# Side-chain changes in a nanobody against a Tc1-like transposase

The target is a Tc1-like transposase DDE domain-containing protein from Cyanophyceae. Its site combines helices bearing both hydrophobic and charged residues, neighbouring strands, and an arginine-containing loop.

Target sequence: MQKQRVEFWQLVQGILAKDLIFIDESGVNLSMVRLFARSPKGQRAYGTRPQKRGKNVSLISAIGLKGLMATVSLLGTIDGLTFEAFVARKLVPKLWAGACVIMDNCSIHKAKEIEAMIQTAGARLIYLPPYSPDFSPIENCWSKIKNLLRSMAARSYPDLATAIENAFAQVSVEDLRGWFTHCCYCTSVD

The binder is a nanobody (VHH) of 121 residues.

Starting sequence: EVQLVESGGGVVQPGGSLRLSCAASGFTFSLYYMSWVRQAPGKGPEWVSSIGGYGGNTLYADSVKGRFTISRDNSKNTLYLQMNSLRPEDTALYYCARDNVFSLGGGFDVSSQGTLVTVSS

In silico complex, binder last:
Amino acid sequence: MQKQRVEFWQLVQGILAKDLIFIDESGVNLSMVRLFARSPKGQRAYGTRPQKRGKNVSLISAIGLKGLMATVSLLGTIDGLTFEAFVARKLVPKLWAGACVIMDNCSIHKAKEIEAMIQTAGARLIYLPPYSPDFSPIENCWSKIKNLLRSMAARSYPDLATAIENAFAQVSVEDLRGWFTHCCYCTSVD
Amino acid sequence: EVQLVESGGGVVQPGGSLRLSCAASGFTFSLYYMSWVRQAPGKGPEWVSSIGGYGGNTLYADSVKGRFTISRDNSKNTLYLQMNSLRPEDTALYYCARDNVFSLGGGFDVSSQGTLVTVSS
Repeated sequence: MQKQRVEFWQLVQGILAKDLIFIDESGVNLSMVRLFARSPKGQRAYGTRPQKRGKNVSLISAIGLKGLMATVSLLGTIDGLTFEAFVARKLVPKLWAGACVIMDNCSIHKAKEIEAMIQTAGARLIYLPPYSPDFSPIENCWSKIKNLLRSMAARSYPDLATAIENAFAQVSVEDLRGWFTHCCYCTSVD
Repeated sequence: EVQLVESGGGVVQPGGSLRLSCAASGFTFSLYYMSWVRQAPGKGPEWVSSIGGYGGNTLYADSVKGRFTISRDNSKNTLYLQMNSLRPEDTALYYCARDNVFSLGGGFDVSSQGTLVTVSS
């Protein structure tokens, strides 16, 4: 609904772009890189809690105007315990009072612990309205990351982890400014 | 050094209760979700329960739901498993584990040695 999009924009217009942090998840399609058909060597099959463990890799990343704030990769799908661990271990230590964390409104993002952890750091959580990828600069980041991964020749899970790190290293401050500007966030205070 | 040391195992009659403890040291306990795993004689390990670092998000294997309660006290760096209405099939070596989920190698990166729980008349 257009009303929710207007309400979101009114909510964020008073926030400096340098205080906005976007979090999202994305999958690496196995067709992007050729991987061996079997599970990685060294993965502990014993004692691992059950979760869907396919050959696909999931990414969780947080970006701000000044750069990549955090990224993690994991085998399989992301669930609530995994997202909570990302927020606690990778995001919260990077937050500052007055930061504004923005993410979509999916169920694993709405666990009560997520907002509580963000608020403990003095930051604020705002959810994107439905069907609003145009409000999120991290969508442009995913496009770049996936194009870079397609050009790389990872053939194992360790190679893929390295390729992901190398792809994110190619995200520049100039990229971020352009993506924030494209999504209509003001970046003139540099 | 990262260490996990469990205690509380023993012999108990069917229908009885035990409380397992797992003391953690060498890492920031509250940042990690933690799990209990059990291994019955002659069988592979079976995941039992997990709890988020903040303490509110819990998961249980179907075989233990309603009978077992996972909890943690972050001020004491201690993980707990309250086991009620114990059955002979709960007989196993129980250990606690930390999962390094953000490695593509995956799996538990630290586990305790285990404490034996025997449920028998």

All structures and effects on binding described here are computed predictions, not laboratory measurements. Numbering runs sequentially along each chain rather than by an antibody scheme. Each design is made from, and compared with, the best so far, called the incumbent.

## Design 1: Y33A

Does Y33A leave binding unchanged?

Prediction: No, modelled binding goes up. In the binder's CDR1, Y33 rests against target R49 and L81, whereas alanine makes no lasting contact. Elsewhere, binder D99 gains a salt bridge to target R49, and binder F108 a backbone hydrogen bond to target G47. Removing the ring may give the arginine room to find its acidic partner. Y33A is carried forward.

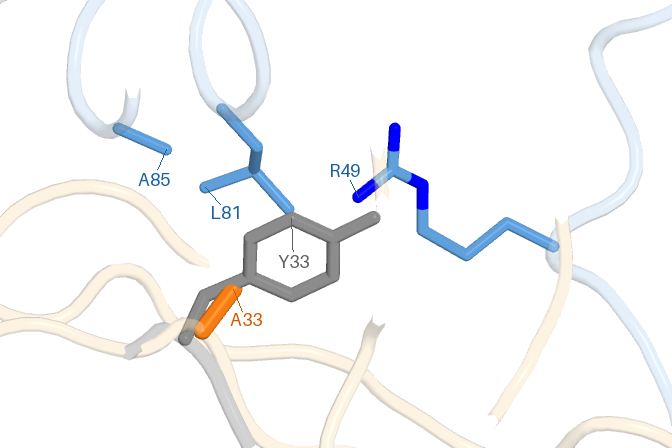
Y33A, with the old side chain gray, the new one orange, and target R49, L81 and A85 blue. Throughout, dashed lines are the polar contacts of just the one model drawn; the text counts only contacts that most of the models share.

## Design 2: S50Y

Does S50Y favour or disfavour binding?

Prediction: It strongly disfavours binding in the model. Binder S50, at the start of CDR2, only grazes target R49 and L81. With tyrosine there is no reliable pose to interpret, though the ring is plausibly too large for the space.

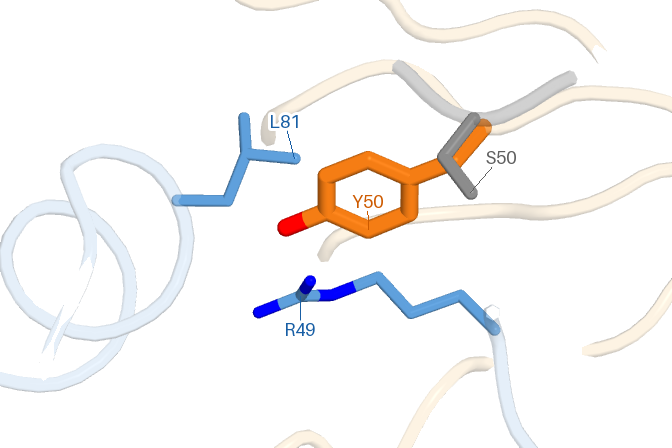
S50Y beside target R49 and L81.

## Design 3: L31I

How does the L31I variant bind compared with the incumbent?

Prediction: It is expected to bind more weakly. Leucine in CDR1 lies against target A88 and R89, while isoleucine keeps only R89. Binder L104 also trades target S73 for L75. Since the two side chains are isomers, shape probably matters here.

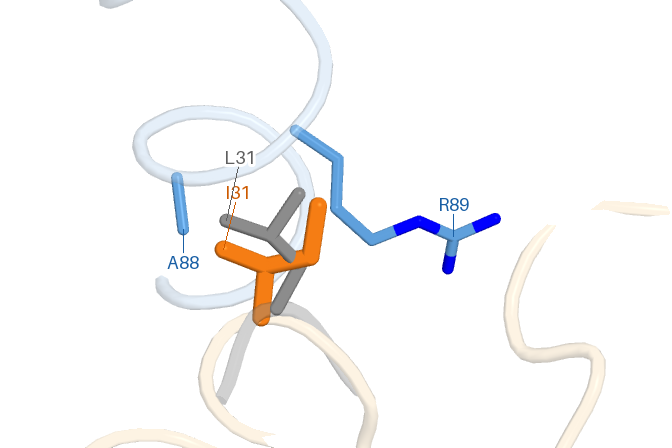
L31I next to target A88 and R89.

## Design 4: G105D

Is G105D likely to improve, impair or maintain binding?

Prediction: It likely maintains binding. Binder G105 in CDR3 has no stable contact, and aspartate merely brushes target R38, K41, G42 and R44. Bringing an acid near basic residues apparently adds little without a settled pairing. The incumbent stays.

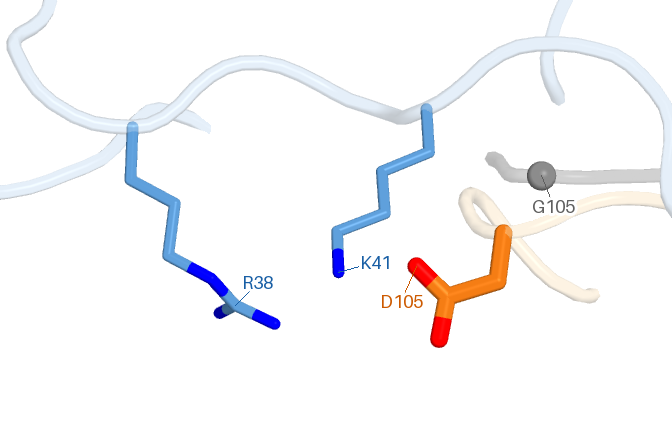
G105D near target R38 and K41.

## Design 5: F108W

Does F108W reduce affinity for the target?

Prediction: No, computed affinity stays about the same. Either CDR3 ring lies on target G47 and T48, and the backbone hydrogen bond to G47 persists. The larger ring finds no additional partner, and phenylalanine is retained.

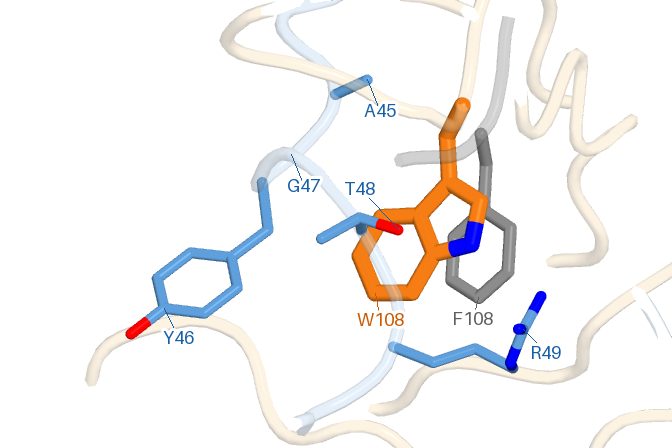
F108W along the target loop from A45 to R49.

## Design 6: V101E

Should V101E go into the affinity-maturation round?

Prediction: Yes; it seems to boost modelled binding. Valine in CDR3 simply touches target T82. Glutamate hydrogen-bonds to that threonine, forms a salt bridge with target R49 and rests on target A85. Binder N100 also gains a backbone hydrogen bond to target R89, while binder F108 and S111 meet target Y46. An acid plausibly suits these polar neighbours, though the gain could also reflect how the loop settles without valine. V101E joins Y33A in the incumbent.

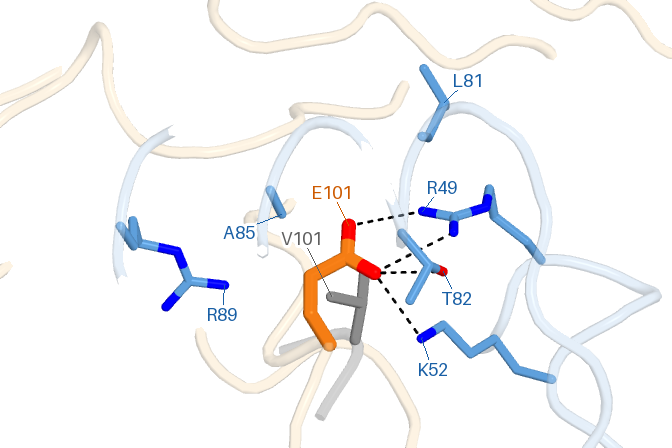
V101E among target R49, T82, A85 and R89.

## Design 7: G52K

Is binding unchanged by G52K?

Prediction: No, predicted binding falls sharply. Binder G52 in CDR2 sits just within reach of target L81 and E84. Lysine hydrogen-bonds to target T82, but the pose shifts, and binder G53 and Y54 lose their backbone hydrogen bonds to target E84. A long side chain probably prevents this loop's close approach.

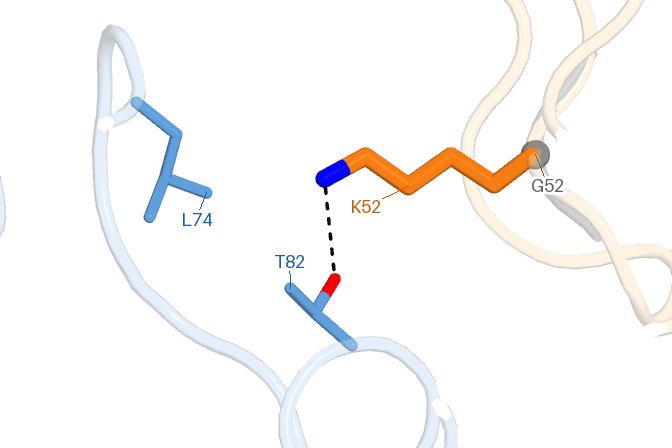
G52K with target L74 and T82, the old binder superimposed on the new pose.

## Design 8: E101P

Does E101P favour or disfavour binding?

Prediction: It does neither appreciably. Proline touches target T82 but gives up glutamate's hydrogen bond there and its salt bridge to target R49. Binder N100 exchanges one kind of hydrogen bond to target R89 for another. The charge is therefore dispensable in the model, perhaps because proline compensates by shaping CDR3. The incumbent keeps E101.

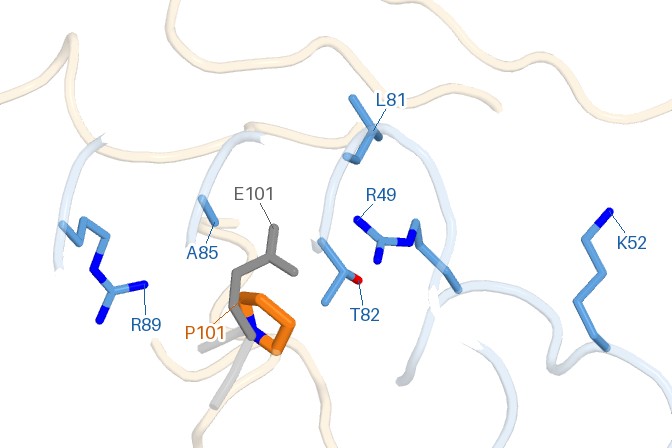
E101P among target R49, T82, A85 and R89.

## Design 9: G107K and V110W

How does the variant with G107K and V110W compare with the incumbent?

Prediction: It is modelled to bind more weakly. Both CDR3 positions only skim the target, before and after. Binder E101 gains a salt bridge to target R89 but loses its hydrogen bond to target T82. Binder N100 loses its backbone bond to target R89, and binder F108 leaves target Y46. Added bulk may unsettle CDR3, but neither change can be blamed alone.

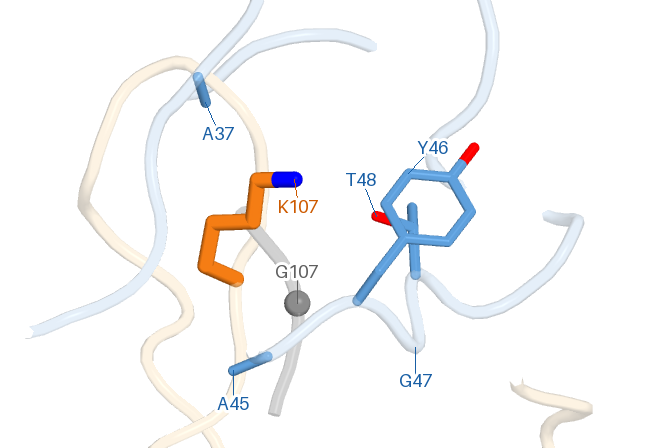
G107K near target A45, Y46, G47 and T48.

## Design 10: F102W

Would F102W improve, impair or maintain binding?

Prediction: It likely impairs binding. Binder F102 in CDR3 nestles among target V72, A85, F86, R89 and K90. Tryptophan touches the same residues, so the contacts do not explain the decline. The larger ring may simply fit less comfortably.

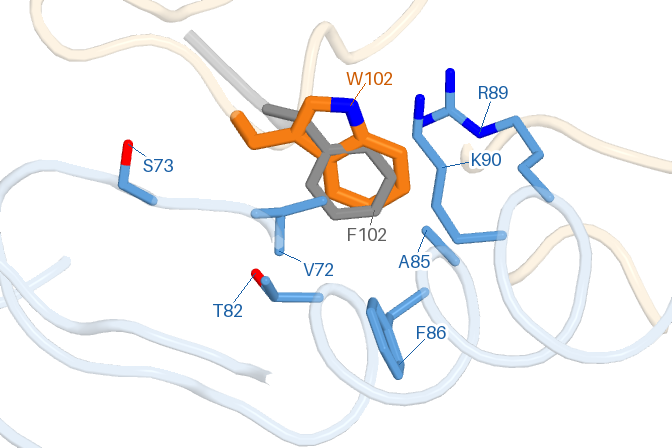
F102W among target V72, A85, F86, R89 and K90.

## Design 11: G53P

Does G53P reduce the binder's affinity?

Prediction: Yes, it reduces predicted affinity. The backbone of binder G53 hydrogen-bonds to target E84. Proline instead leans on target E84, A85 and A88, and binder N100 loses its backbone bond to target R89. Proline has no amide hydrogen to donate, and its extra packing seems a poor substitute.

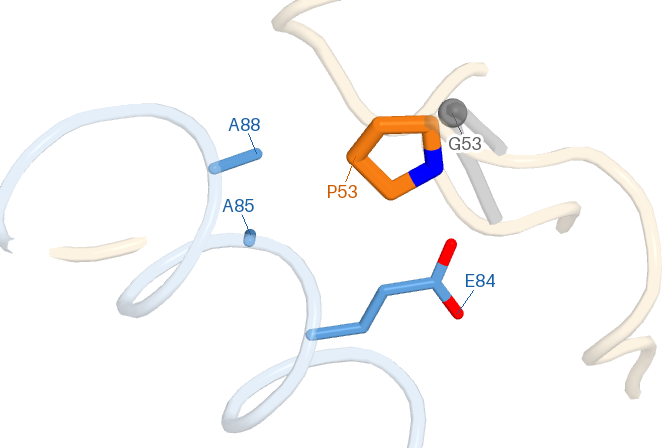
G53P against target E84, A85 and A88.

## Design 12: L31R

Should L31R go forward into affinity maturation?

Prediction: No; it seems to undermine computed binding severely. Leucine contacts target A88 and R89, but the arginine variant cannot be placed with confidence. Its length, or repulsion from target R89, could be responsible.

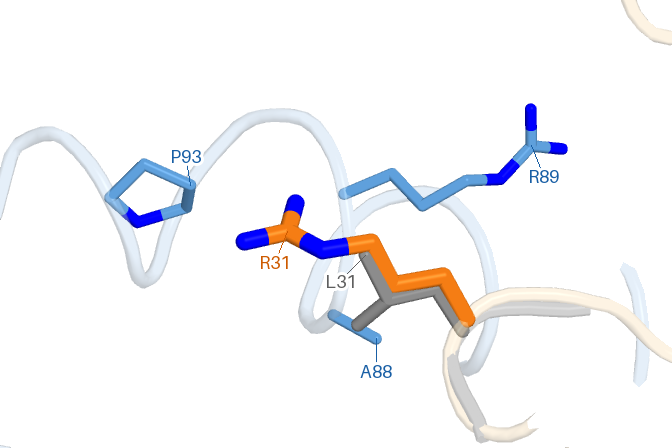
L31R overlaid on the earlier design's pose, with target A88, R89 and P93.

## Design 13: Y32E and F102L

Do Y32E and F102L together leave binding unchanged?

Prediction: No, modelled binding goes down. In CDR1, glutamate replaces tyrosine's packing against target R89 with a salt bridge. In CDR3, leucine loses phenylalanine's contact with target V72. Binder L104 also leaves target V57 and A161, despite gaining a backbone bond to target L75, and binder E101 approaches the like-charged target D79. Poorer hydrophobic packing may outweigh the new bonds, although the two changes are not separated.

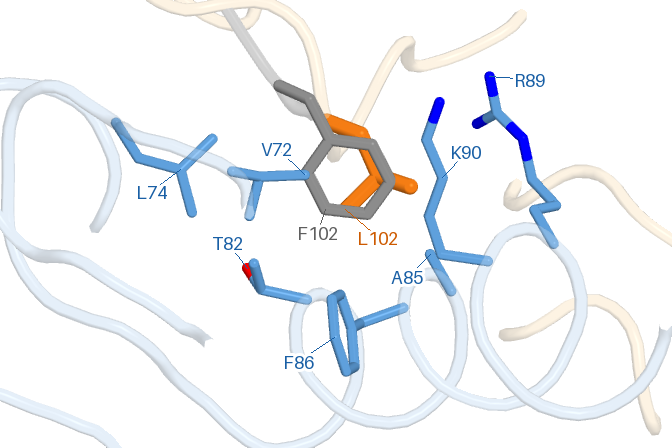
F102L among target V72, A85, F86, R89 and K90.

## Design 14: G107T

Is G107T favourable or unfavourable for binding?

Prediction: It is expected to be unfavourable. Binder G107 lightly touches target A45, G47 and T48, while threonine settles against T48. That added contact does not explain the result. CDR3 may need glycine's flexibility here, which would also fit the design containing G107K.

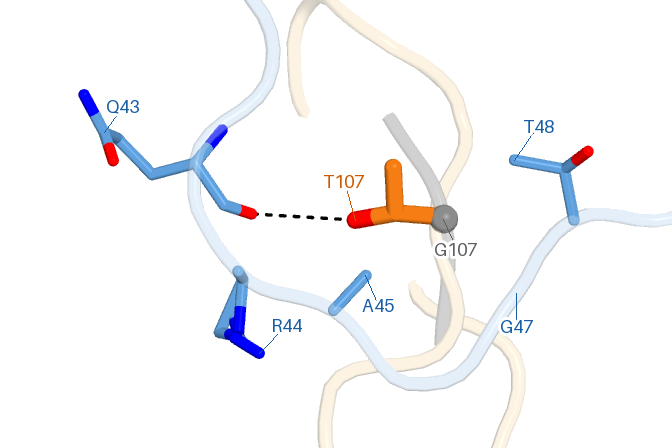
G107T beside target A45, G47 and T48.

## Design 15: Y54K

How does the Y54K variant bind relative to the incumbent?

Prediction: It binds far more weakly in the model. Binder Y54 in CDR2 covers target E113, A116 and M117 while its backbone bonds to target E84. Lysine instead pairs with target D79 in a shifted pose, and binder N100 and F108 lose their backbone bonds to target R89 and G47, respectively. The ring probably helps hold the whole binder in position.

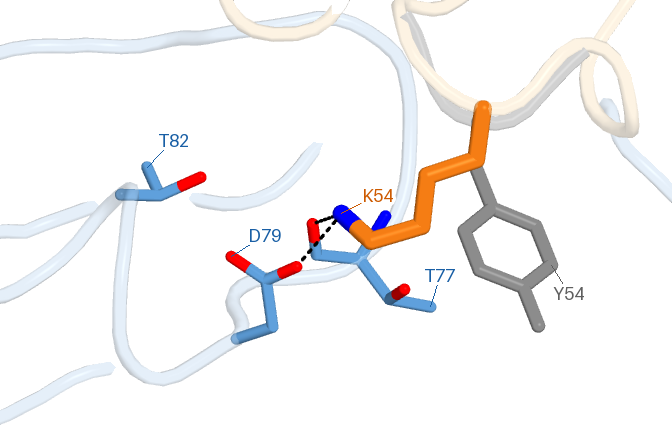
Y54K with target T77, D79 and T82, the old binder superimposed on the new pose.

## Design 16: L31V and L59V

Are L31V and L59V together likely to improve, impair or maintain binding?

Prediction: They likely improve it. Binder V31 keeps leucine's contacts with target A88 and R89. Just beyond CDR2, binder V59 only grazes target L81, which leucine packed against. The contacts do not account for the gain, and neither change can take sole credit. Both are carried forward.

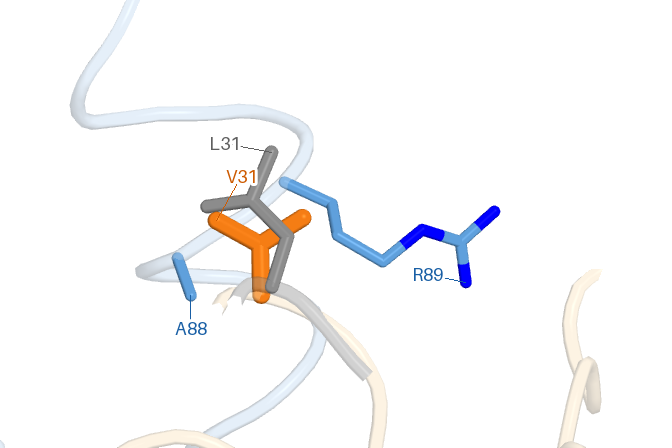
L31V next to target A88 and R89.

## The resulting design

Design 16 is the best overall, carrying L31V, Y33A, L59V and V101E. It is predicted to bind far better than the start, with a confidently modelled interface.

Final sequence: EVQLVESGGGVVQPGGSLRLSCAASGFTFSVYAMSWVRQAPGKGPEWVSSIGGYGGNTVYADSVKGRFTISRDNSKNTLYLQMNSLRPEDTALYYCARDNEFSLGGGFDVSSQGTLVTVSS

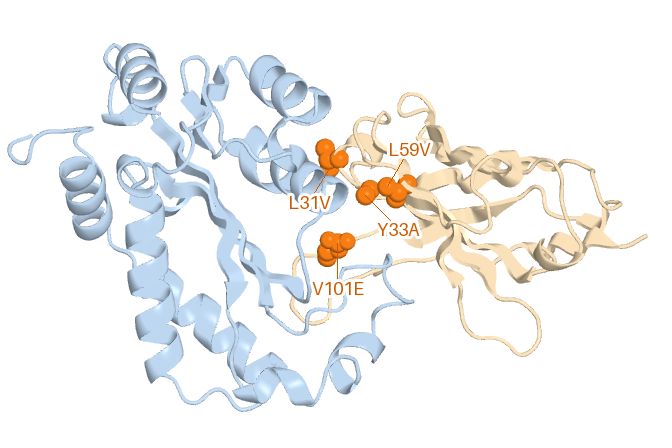
The final complex, with the target pale blue, the binder pale orange, and side chains that differ from the start as orange spheres.

## What this target wants from a binder

The predictions favour a hydrophobic centre supplied by CDR3. Binder F102 sits between target V72 and the helix bearing F86, and fares better than tryptophan there. Binder L104, never itself varied, reaches target V57, L74, Y157 and A161. At binder position 108, either phenylalanine or tryptophan can lie along the target loop.

Around target R49, the predictions favour alanine over tyrosine at binder position 33, with binder D99 and E101 forming salt bridges, although proline serves about as well at 101. In CDR2, they favour small S50, glycines at 52 and 53, and aromatic Y54, an arrangement that presents backbone hydrogen bonds to target E84. Binder position 31 suits an aliphatic residue touching both target A88 and R89: leucine, or valine alongside V59.

The changes to avoid, by these predictions, are bulk at binder positions 50 and 52, proline at 53, lysine at 54, arginine or isoleucine at 31, and replacement of G107. A new salt bridge or hydrogen bond tends not to pay when it comes with the loss of existing packing and backbone bonds.